The target is an EthD family reductase from the Terrabacteria group.

Target sequence: MVKIVAFVRKKDDLTQDAFRAYWQDHHANVVAALPGLRKYVQNPALDMGGRREWPYDGVAELWFDDVDAVRVAFDSEEAARVREDEPNFTKAIDWLLATEFPVMG

Starting nanobody, numbered sequentially rather than by an antibody scheme: QVQLVESGGGLVQAGDSLRLSCAASGRTDSILEMGWFRQAPGKERERVASIELLFGSIDYADSVKGRFTISRDNAKRTLYLQMNTLKPEDTAVYYCAARDWGGREYWGQGTQVTVSS

Structure prediction before any mutation:
Amino acid sequence: MVKIVAFVRKKDDLTQDAFRAYWQDHHANVVAALPGLRKYVQNPALDMGGRREWPYDGVAELWFDDVDAVRVAFDSEEAARVREDEPNFTKAIDWLLATEFPVMG
Amino acid sequence: QVQLVESGGGLVQAGDSLRLSCAASGRTDSILEMGWFRQAPGKERERVASIELLFGSIDYADSVKGRFTISRDNAKRTLYLQMNTLKPEDTAVYYCAARDWGGREYWGQGTQVTVSS
């Protein structure tokens, strides 16, 4: 099992609420259509009332069986729709491909 | 494996535009990143523009930002470089390059772009 961890920064002209709503209500459905996607979790940055500025506005986690499954998924027409939708609410995405080593739980 | 074939180079005047194409064939589903590089006579090869294929993020060298546009046609597996407002300094052999998930690099044979004053 492999995971994409994607670090998302919102467009400058969006509020946090608008970014979160678009991500959860629209973009989530676009990503959920990816072939071979086993699990998908959106982690919006916690709103600290302005007491803390986070380096990212959210983190997306996408699980696949292996690297080949990621390759197939991101060569798909569904992935093209993901890429087309990202500029509607994001200005930047950083990512890494990871495995998990459970330490506790 | 992956084969890359460039086209669209030529001789133009300063201020003109050119569009380069790179046709990719073979195991193109293994490609994670594509880009354009250039090498002028007596200089080292330098990155011009690149696009990563997971999320579509694009990066440009400062010297071409605002003048060049990289794009990709997913259906045809073709990478483009639109070069506007060309300068004599843009004269070089332009290479299409790709990197796969395993980190292996693939290069085209290059296409000459010559910009006269």

All structures and binding effects described here were predicted by computer, not measured in a laboratory.

## Step 1: Leu54 and Phe55

We began with two mutations in the binder's CDR2 loop: tryptophan in place of Leu54 and tyrosine in place of Phe55. Leu54 lay against the target's Ile4, Phe74 and Trp95, with a backbone hydrogen bond to its Arg83. Phe55 touched the target's Ile4, Ala6, Glu86, Ile93 and Trp95.

The variant was predicted to bind more weakly, and we kept the starting design. No reliable pose emerged. A larger ring or an added hydroxyl may have been hard to fit into this mostly hydrophobic site, but neither mutation could be blamed individually.

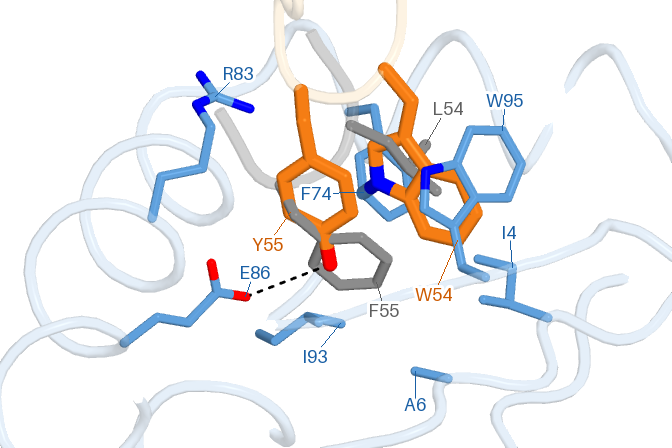
Tryptophan and tyrosine at binder positions 54 and 55 near target Ile4, Phe74, Ile93 and Trp95, with old side chains gray, new ones orange and target residues blue. These views use one predicted model apiece and draw its polar contacts as dashes; the text counts only contacts that most of the models share.

## Step 2: Ser57

Next came glutamine in place of the binder's Ser57, which only grazed the target's Ile93.

The modelled interface improved, and this became the best design so far. Gln57 rested against Ile93 and hydrogen-bonded to its backbone. The longer side chain probably reached a polar group on this target strand that serine could not.

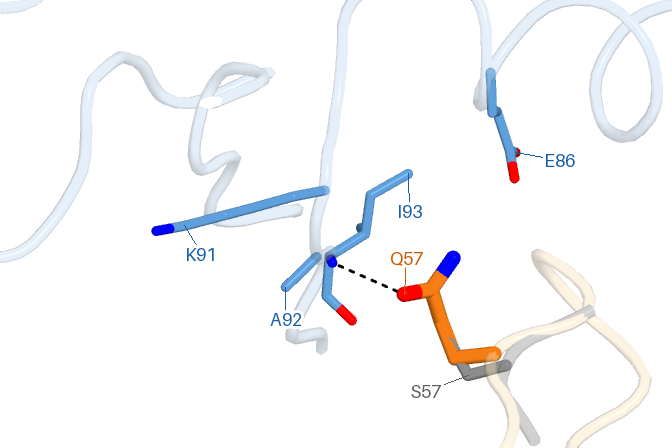
Glutamine in place of binder Ser57, with target Glu86, Lys91, Ala92 and Ile93.

## Step 3: Glu52

The binder's Glu52, also in CDR2, lay against the target's Trp95 and formed a hydrogen bond with it. We tried isoleucine in its place.

This mutation was predicted to be strongly deleterious and was dropped. The binder could no longer be placed with confidence. Although a hydrophobic residue might seem a natural partner for tryptophan, the indole ring also donates a hydrogen bond, which isoleucine's side chain cannot accept.

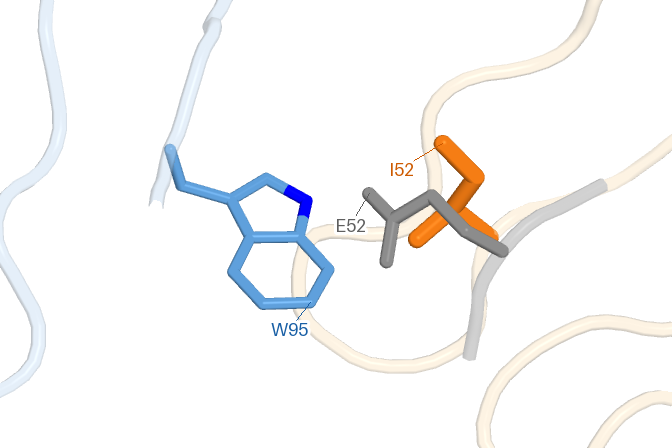
Isoleucine in place of binder Glu52, beside target Trp95.

## Step 4: Gly56

Here we put serine in place of the binder's Gly56, a CDR2 residue that just brushed the target's Arg83.

The change was predicted to be neutral, so glycine stayed. Ser56 made fuller contact with Arg83, but extra contact from a small, uncharged side chain apparently counted for little.

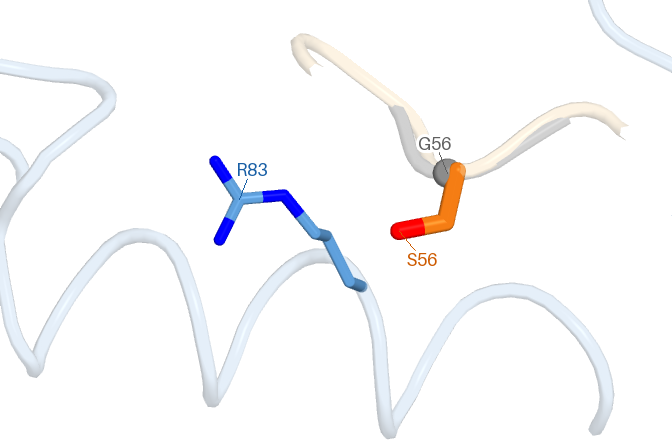
Serine in place of binder Gly56, beside target Arg83.

## Step 5: Leu54

This step put valine in place of the binder's Leu54, which touched the target's Ile4, Phe74 and Trp95 and bonded through its backbone to Arg83.

The new design was predicted to bind more tightly and was carried forward. Val54 gave up Ile4 but kept the contacts with both aromatic rings and the bond to Arg83. Losing a contact does not explain a gain; perhaps the compact, branched side chain simply sat more comfortably.

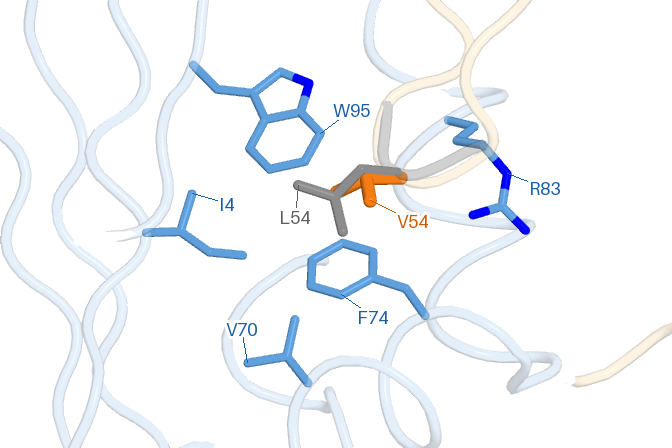
Valine in place of binder Leu54, among target Ile4, Val70, Phe74, Arg83 and Trp95.

## Step 6: Gln57

We then tried glutamate in place of the binder's Gln57, which lay along the target's Ile93 and bonded to its backbone.

The modelled interface deteriorated sharply, leaving no dependable pose, and we retained glutamine. The two side chains are nearly identical in shape, but glutamate cannot donate a hydrogen bond to a backbone carbonyl. Its charge may also have been unwelcome near the target's Glu86.

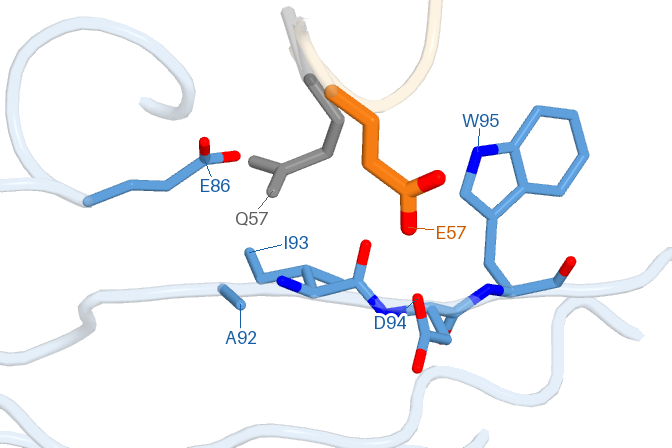
Glutamate in place of binder Gln57, overlaid on the earlier pose, with target Glu86, Ile93 and Asp94.

## Step 7: Phe55

In the best design so far, the binder's Phe55 touched the target's Ile4, Ala6, Phe74, Glu86, Ile93 and Trp95. The mutation was isoleucine in place of this phenylalanine.

Binding was predicted to be much weaker, and Phe55 remained. The variant had no convincing pose. Hydrophobicity alone seemed insufficient, probably because a short, branched chain could not fill the space between the target's strands and helices as a flat ring did.

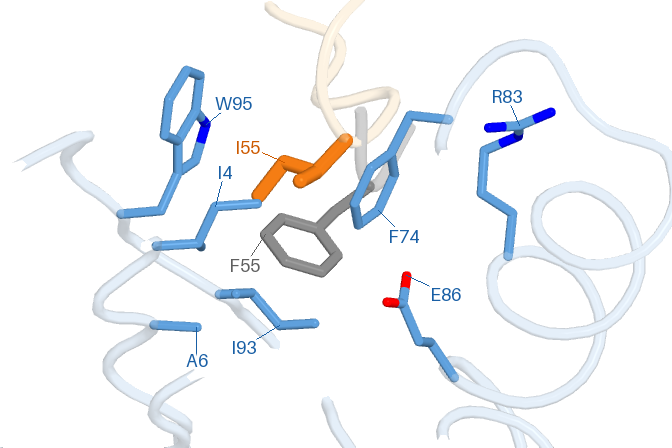
Isoleucine in place of binder Phe55, among target Ile4, Ala6, Phe74, Ile93 and Trp95.

## Step 8: Leu32

Moving to CDR1, we put lysine in place of the binder's Leu32, which rested on the target's Trp95.

This was predicted to be deleterious, so we kept leucine. Lys32 made no lasting contact with the target. Lysine can sit against aromatic rings, but here its flexible, charged chain probably favored water, giving up a useful hydrophobic contact.

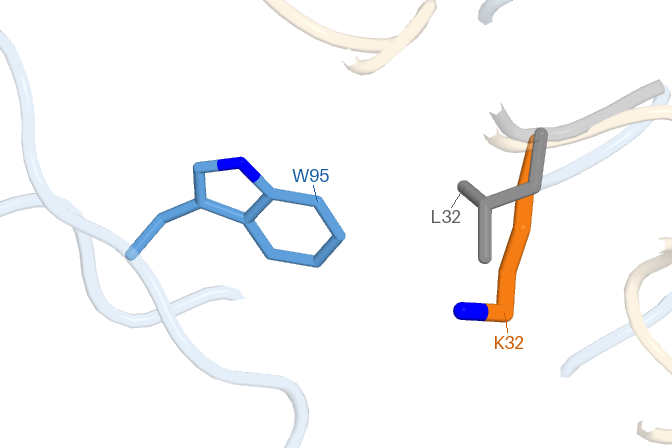
Lysine in place of binder Leu32, beside target Trp95.

## Step 9: Asp29

Also in CDR1, the binder's Asp29 formed a salt bridge with Arg71 on a target helix. We tested valine in its place.

The variant was predicted to bind more weakly and was set aside. Val29 touched the target's Asp75 instead. A nonpolar contact with an acidic residue was probably a poor exchange for a pair of opposite charges.

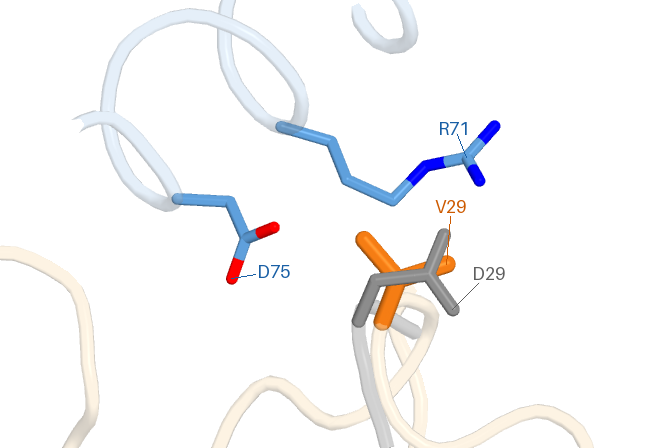
Valine in place of binder Asp29, with target Arg71 and Asp75.

## Step 10: Leu53 and Gly56

Two CDR2 mutations came together: isoleucine in place of the binder's Leu53 and aspartate in place of its Gly56. Leu53 made a backbone hydrogen bond to the target's Arg83, which Gly56 scarcely reached.

The pair was predicted to be beneficial, and both entered the best design so far. Ile53 preserved the backbone bond, while Asp56 lay against Arg83 and formed a salt bridge. That charge pairing offered a plausible explanation, since uncharged serine had added little, but this step could not separate the two mutations.

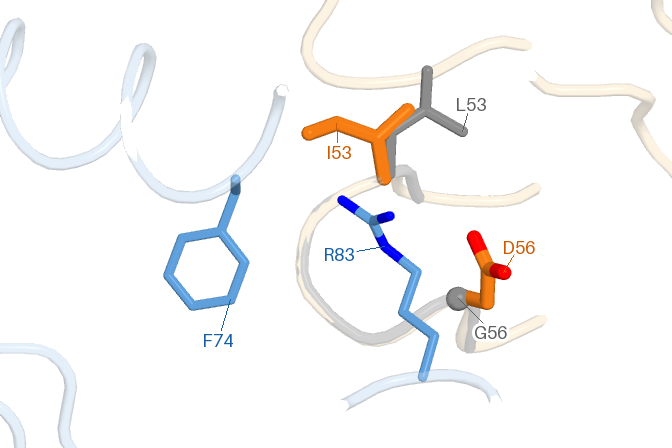
Isoleucine and aspartate at binder positions 53 and 56, with target Phe74 and Arg83.

## Step 11: Trp101

In CDR3, the binder's Trp101 covered Val67, Val70 and Arg71 along a target helix. We put serine in its place.

The modelled interface deteriorated badly, and tryptophan stayed. No trustworthy pose was found. The broad indole ring probably shielded the valines and the nonpolar stem of the arginine, a surface that small, polar serine could not cover.

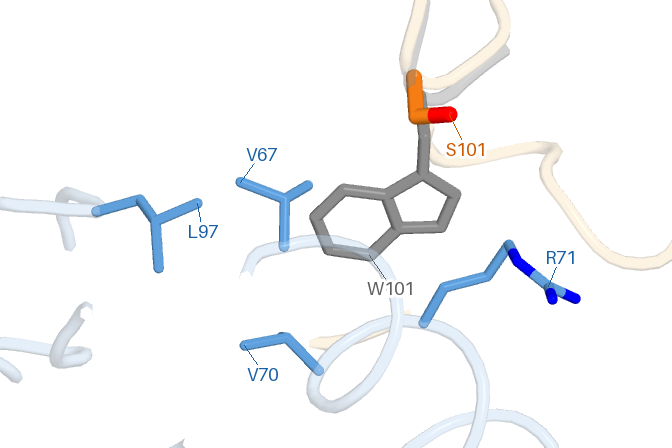
Serine in place of binder Trp101, overlaid on the earlier pose, with target Val67, Val70, Arg71 and Leu97.

## Step 12: Asp29

We returned to the salt bridge with the target's Arg71, trying serine in place of the binder's Asp29.

Serine was predicted to be strongly deleterious and was not kept. It made only glancing contact with the target's Arg71 and Asp75. A short, neutral hydroxyl apparently could not stand in for the carboxylate.

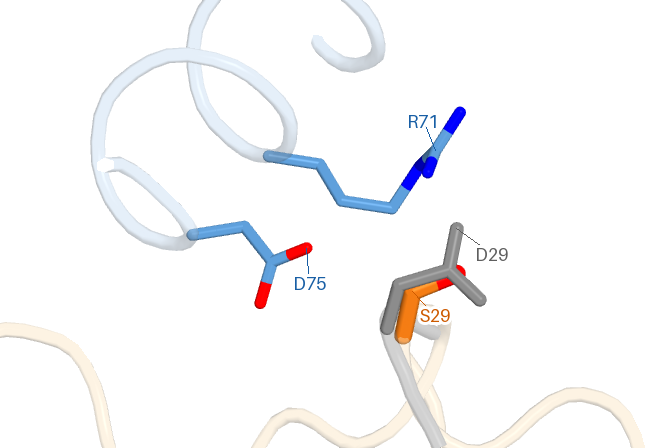
Serine in place of binder Asp29, with target Arg71 and Asp75.

## Step 13: Asp29

The next mutation was asparagine in place of the binder's Asp29, again the partner of the target's Arg71.

This design was predicted to bind far more weakly, so aspartate remained. Asn29 touched Arg71 without a salt bridge, and other contacts shifted. The binder's Thr28 and Ile31 gained backbone hydrogen bonds to Arg71, and its Ile53 also reached that residue. Meanwhile, binder Phe55 lost target Ala6, binder Gln57 stopped packing against target Ile93, and binder Trp101 lost Arg71. Since asparagine keeps aspartate's shape, the negative charge was probably what held this arrangement together.

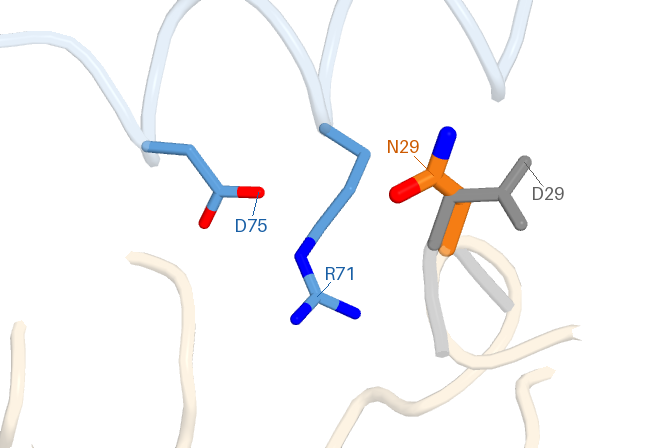
Asparagine in place of binder Asp29, with the old binder overlaid on the new pose, near target Arg71 and Asp75.

## Step 14: Glu52 and Val54

We combined aspartate in place of the binder's Glu52 with isoleucine in place of its Val54. Glu52 touched and hydrogen-bonded to the target's Trp95. Val54 met the target's Phe74 and Trp95, with a backbone bond to Arg83.

Together they were predicted to be highly deleterious, and neither was adopted. Yet both new residues kept those contacts, and hydrogen bonds appeared from binder Gln57 to target Glu86 and from binder Asn74 to target Asp75. The contacts did not explain the outcome, and either mutation, or both, could have been responsible.

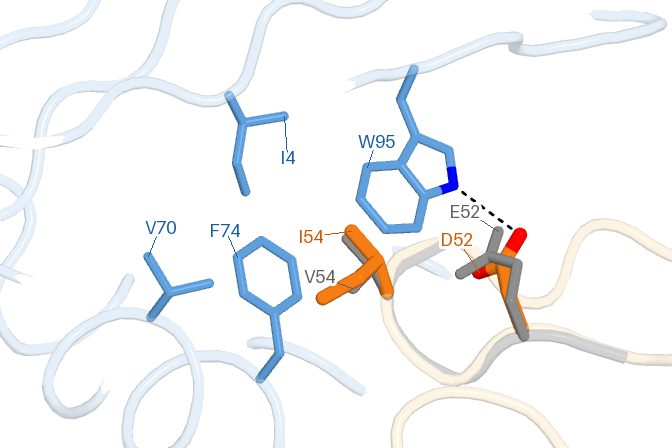
Aspartate and isoleucine at binder positions 52 and 54, with target Ile4, Val70, Phe74 and Trp95.

## Step 15: Val54

Here we tried alanine in place of the binder's Val54, whose side chain touched the target's Phe74 and Trp95.

Much weaker binding was predicted, with no well-defined pose, and we kept valine. A lone methyl group probably left a gap beside the aromatic rings. Taken with the leucine comparison, this suggested a narrow preference for size.

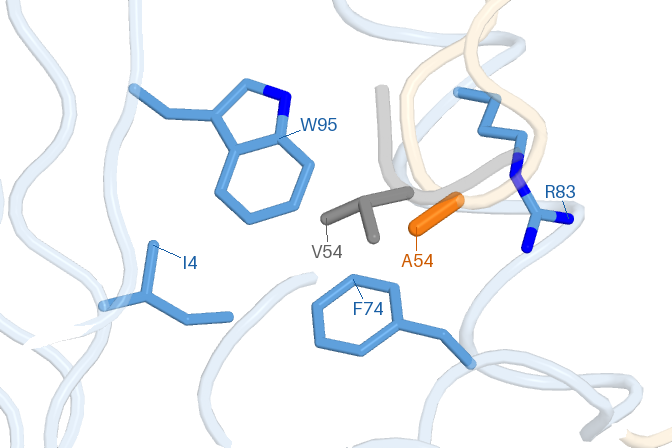
Alanine in place of binder Val54, overlaid on the earlier pose, with target Ile4, Phe74, Arg83 and Trp95.

## Step 16: Asp29 and Val54

This step paired asparagine in place of the binder's Asp29 with glutamine in place of its Val54. The aspartate paired with the target's Arg71, and the valine lay against its Phe74 and Trp95.

The modelled interface deteriorated severely, and both mutations were discarded. The binder's position became uncertain. Glutamine may have suited the hydrophobic site poorly, but asparagine alone had already caused a large predicted loss, so glutamine's share was unknown.

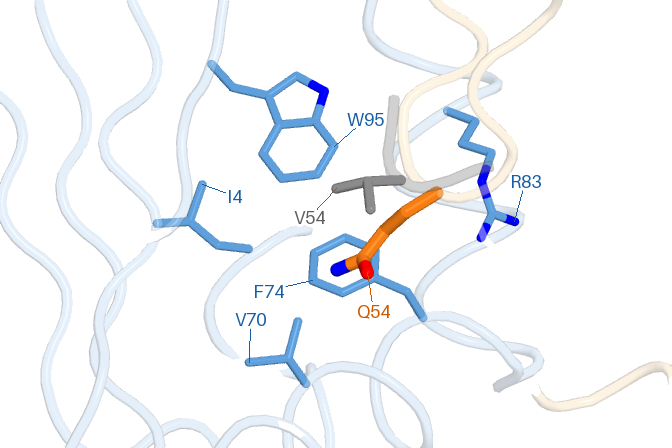
Glutamine in place of binder Val54, overlaid on the earlier pose, with target Ile4, Phe74, Arg83 and Trp95.

## Step 17: Phe55

We next put asparagine in place of the binder's Phe55, the ring surrounded by the target's Ile4, Ala6, Phe74, Glu86, Ile93 and Trp95.

The variant was predicted to bind much more weakly, so phenylalanine stayed. Again no credible pose emerged. Like isoleucine, asparagine probably underfilled the site, and it also brought an amide into largely nonpolar surroundings.

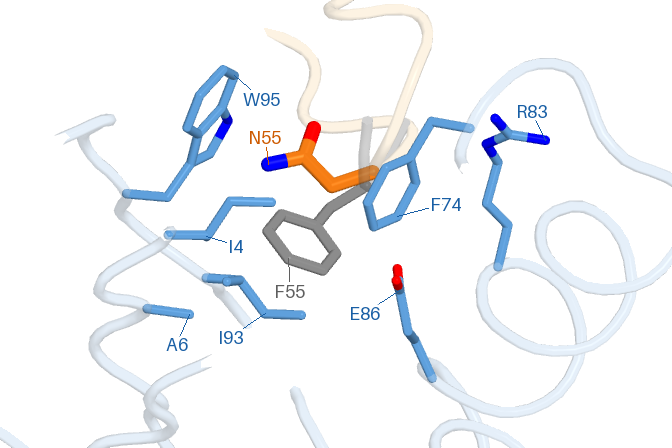
Asparagine in place of binder Phe55, overlaid on the earlier pose, with target Ile4, Ala6, Phe74, Ile93 and Trp95.

## Step 18: Asp56

The binder's Asp56 lay against the target's Arg83 and formed a salt bridge with it. We tested tryptophan in its place.

The mutation was predicted to be deleterious, and aspartate was retained. Trp56 still touched Arg83, but the salt bridge was gone. The binder's framework Arg72 also no longer sat close to Arg83, though removing that like-charge encounter apparently did not compensate. As with serine, contact without a complementary charge seemed to offer little.

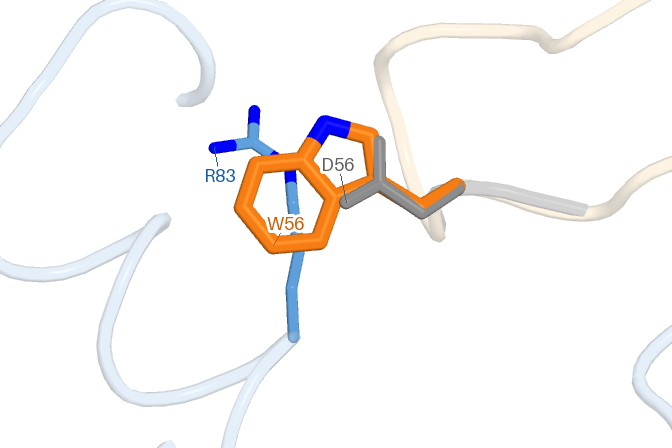
Tryptophan in place of binder Asp56, beside target Arg83.

## What this target wants

The best design overall came from step 10, with isoleucine in place of Leu53, valine in place of Leu54, aspartate in place of Gly56 and glutamine in place of Ser57. It was predicted to bind far more tightly than the starting nanobody, and its interface was modelled with confidence.

Final sequence: QVQLVESGGGLVQAGDSLRLSCAASGRTDSILEMGWFRQAPGKERERVASIEIVFDQIDYADSVKGRFTISRDNAKRTLYLQMNTLKPEDTAVYYCAARDWGGREYWGQGTQVTVSS

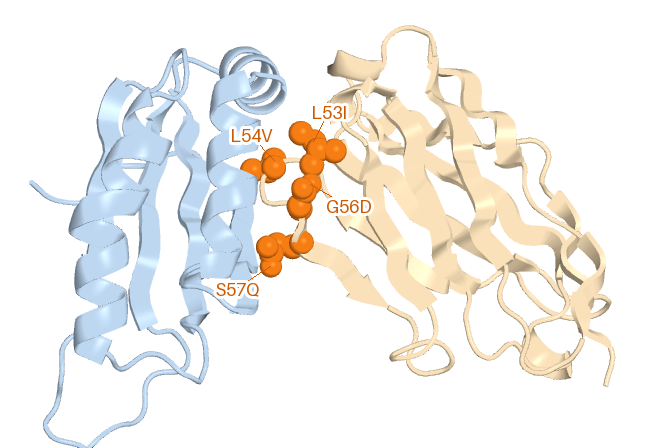
The whole final complex, with the target pale blue, the binder pale orange and side chains that differ from the start as orange spheres.

The predictions favored a closely fitted hydrophobic center. On the binder, that meant phenylalanine at 55 against the target's Ile4, Ala6, Phe74, Ile93 and Trp95, valine at 54 against Phe74 and Trp95, and leucine at 32 on Trp95. A broad tryptophan at binder position 101 covered the target's Val67, Val70 and Arg71.

Around that center, they favored specific polar partners: aspartates at binder positions 29 and 56 for the target's Arg71 and Arg83, glutamate at 52 for its Trp95, and glutamine at 57 for the backbone of its Ile93. The backbone of binder residues 53 and 54 also held Arg83, although isoleucine at 53 was never tested alone. In the framework, binder Arg77 paired with target Asp75 and binder Arg72 remained near the like-charged target Arg83; neither was mutated.

The predictions argued against removing the binder's charge at 29 or 56, losing the acid at 52, adding a charge at 32 or 57, or shrinking Val54, Phe55 or Trp101. They favored matching size, charge and hydrogen bonding at each position over simply adding contacts.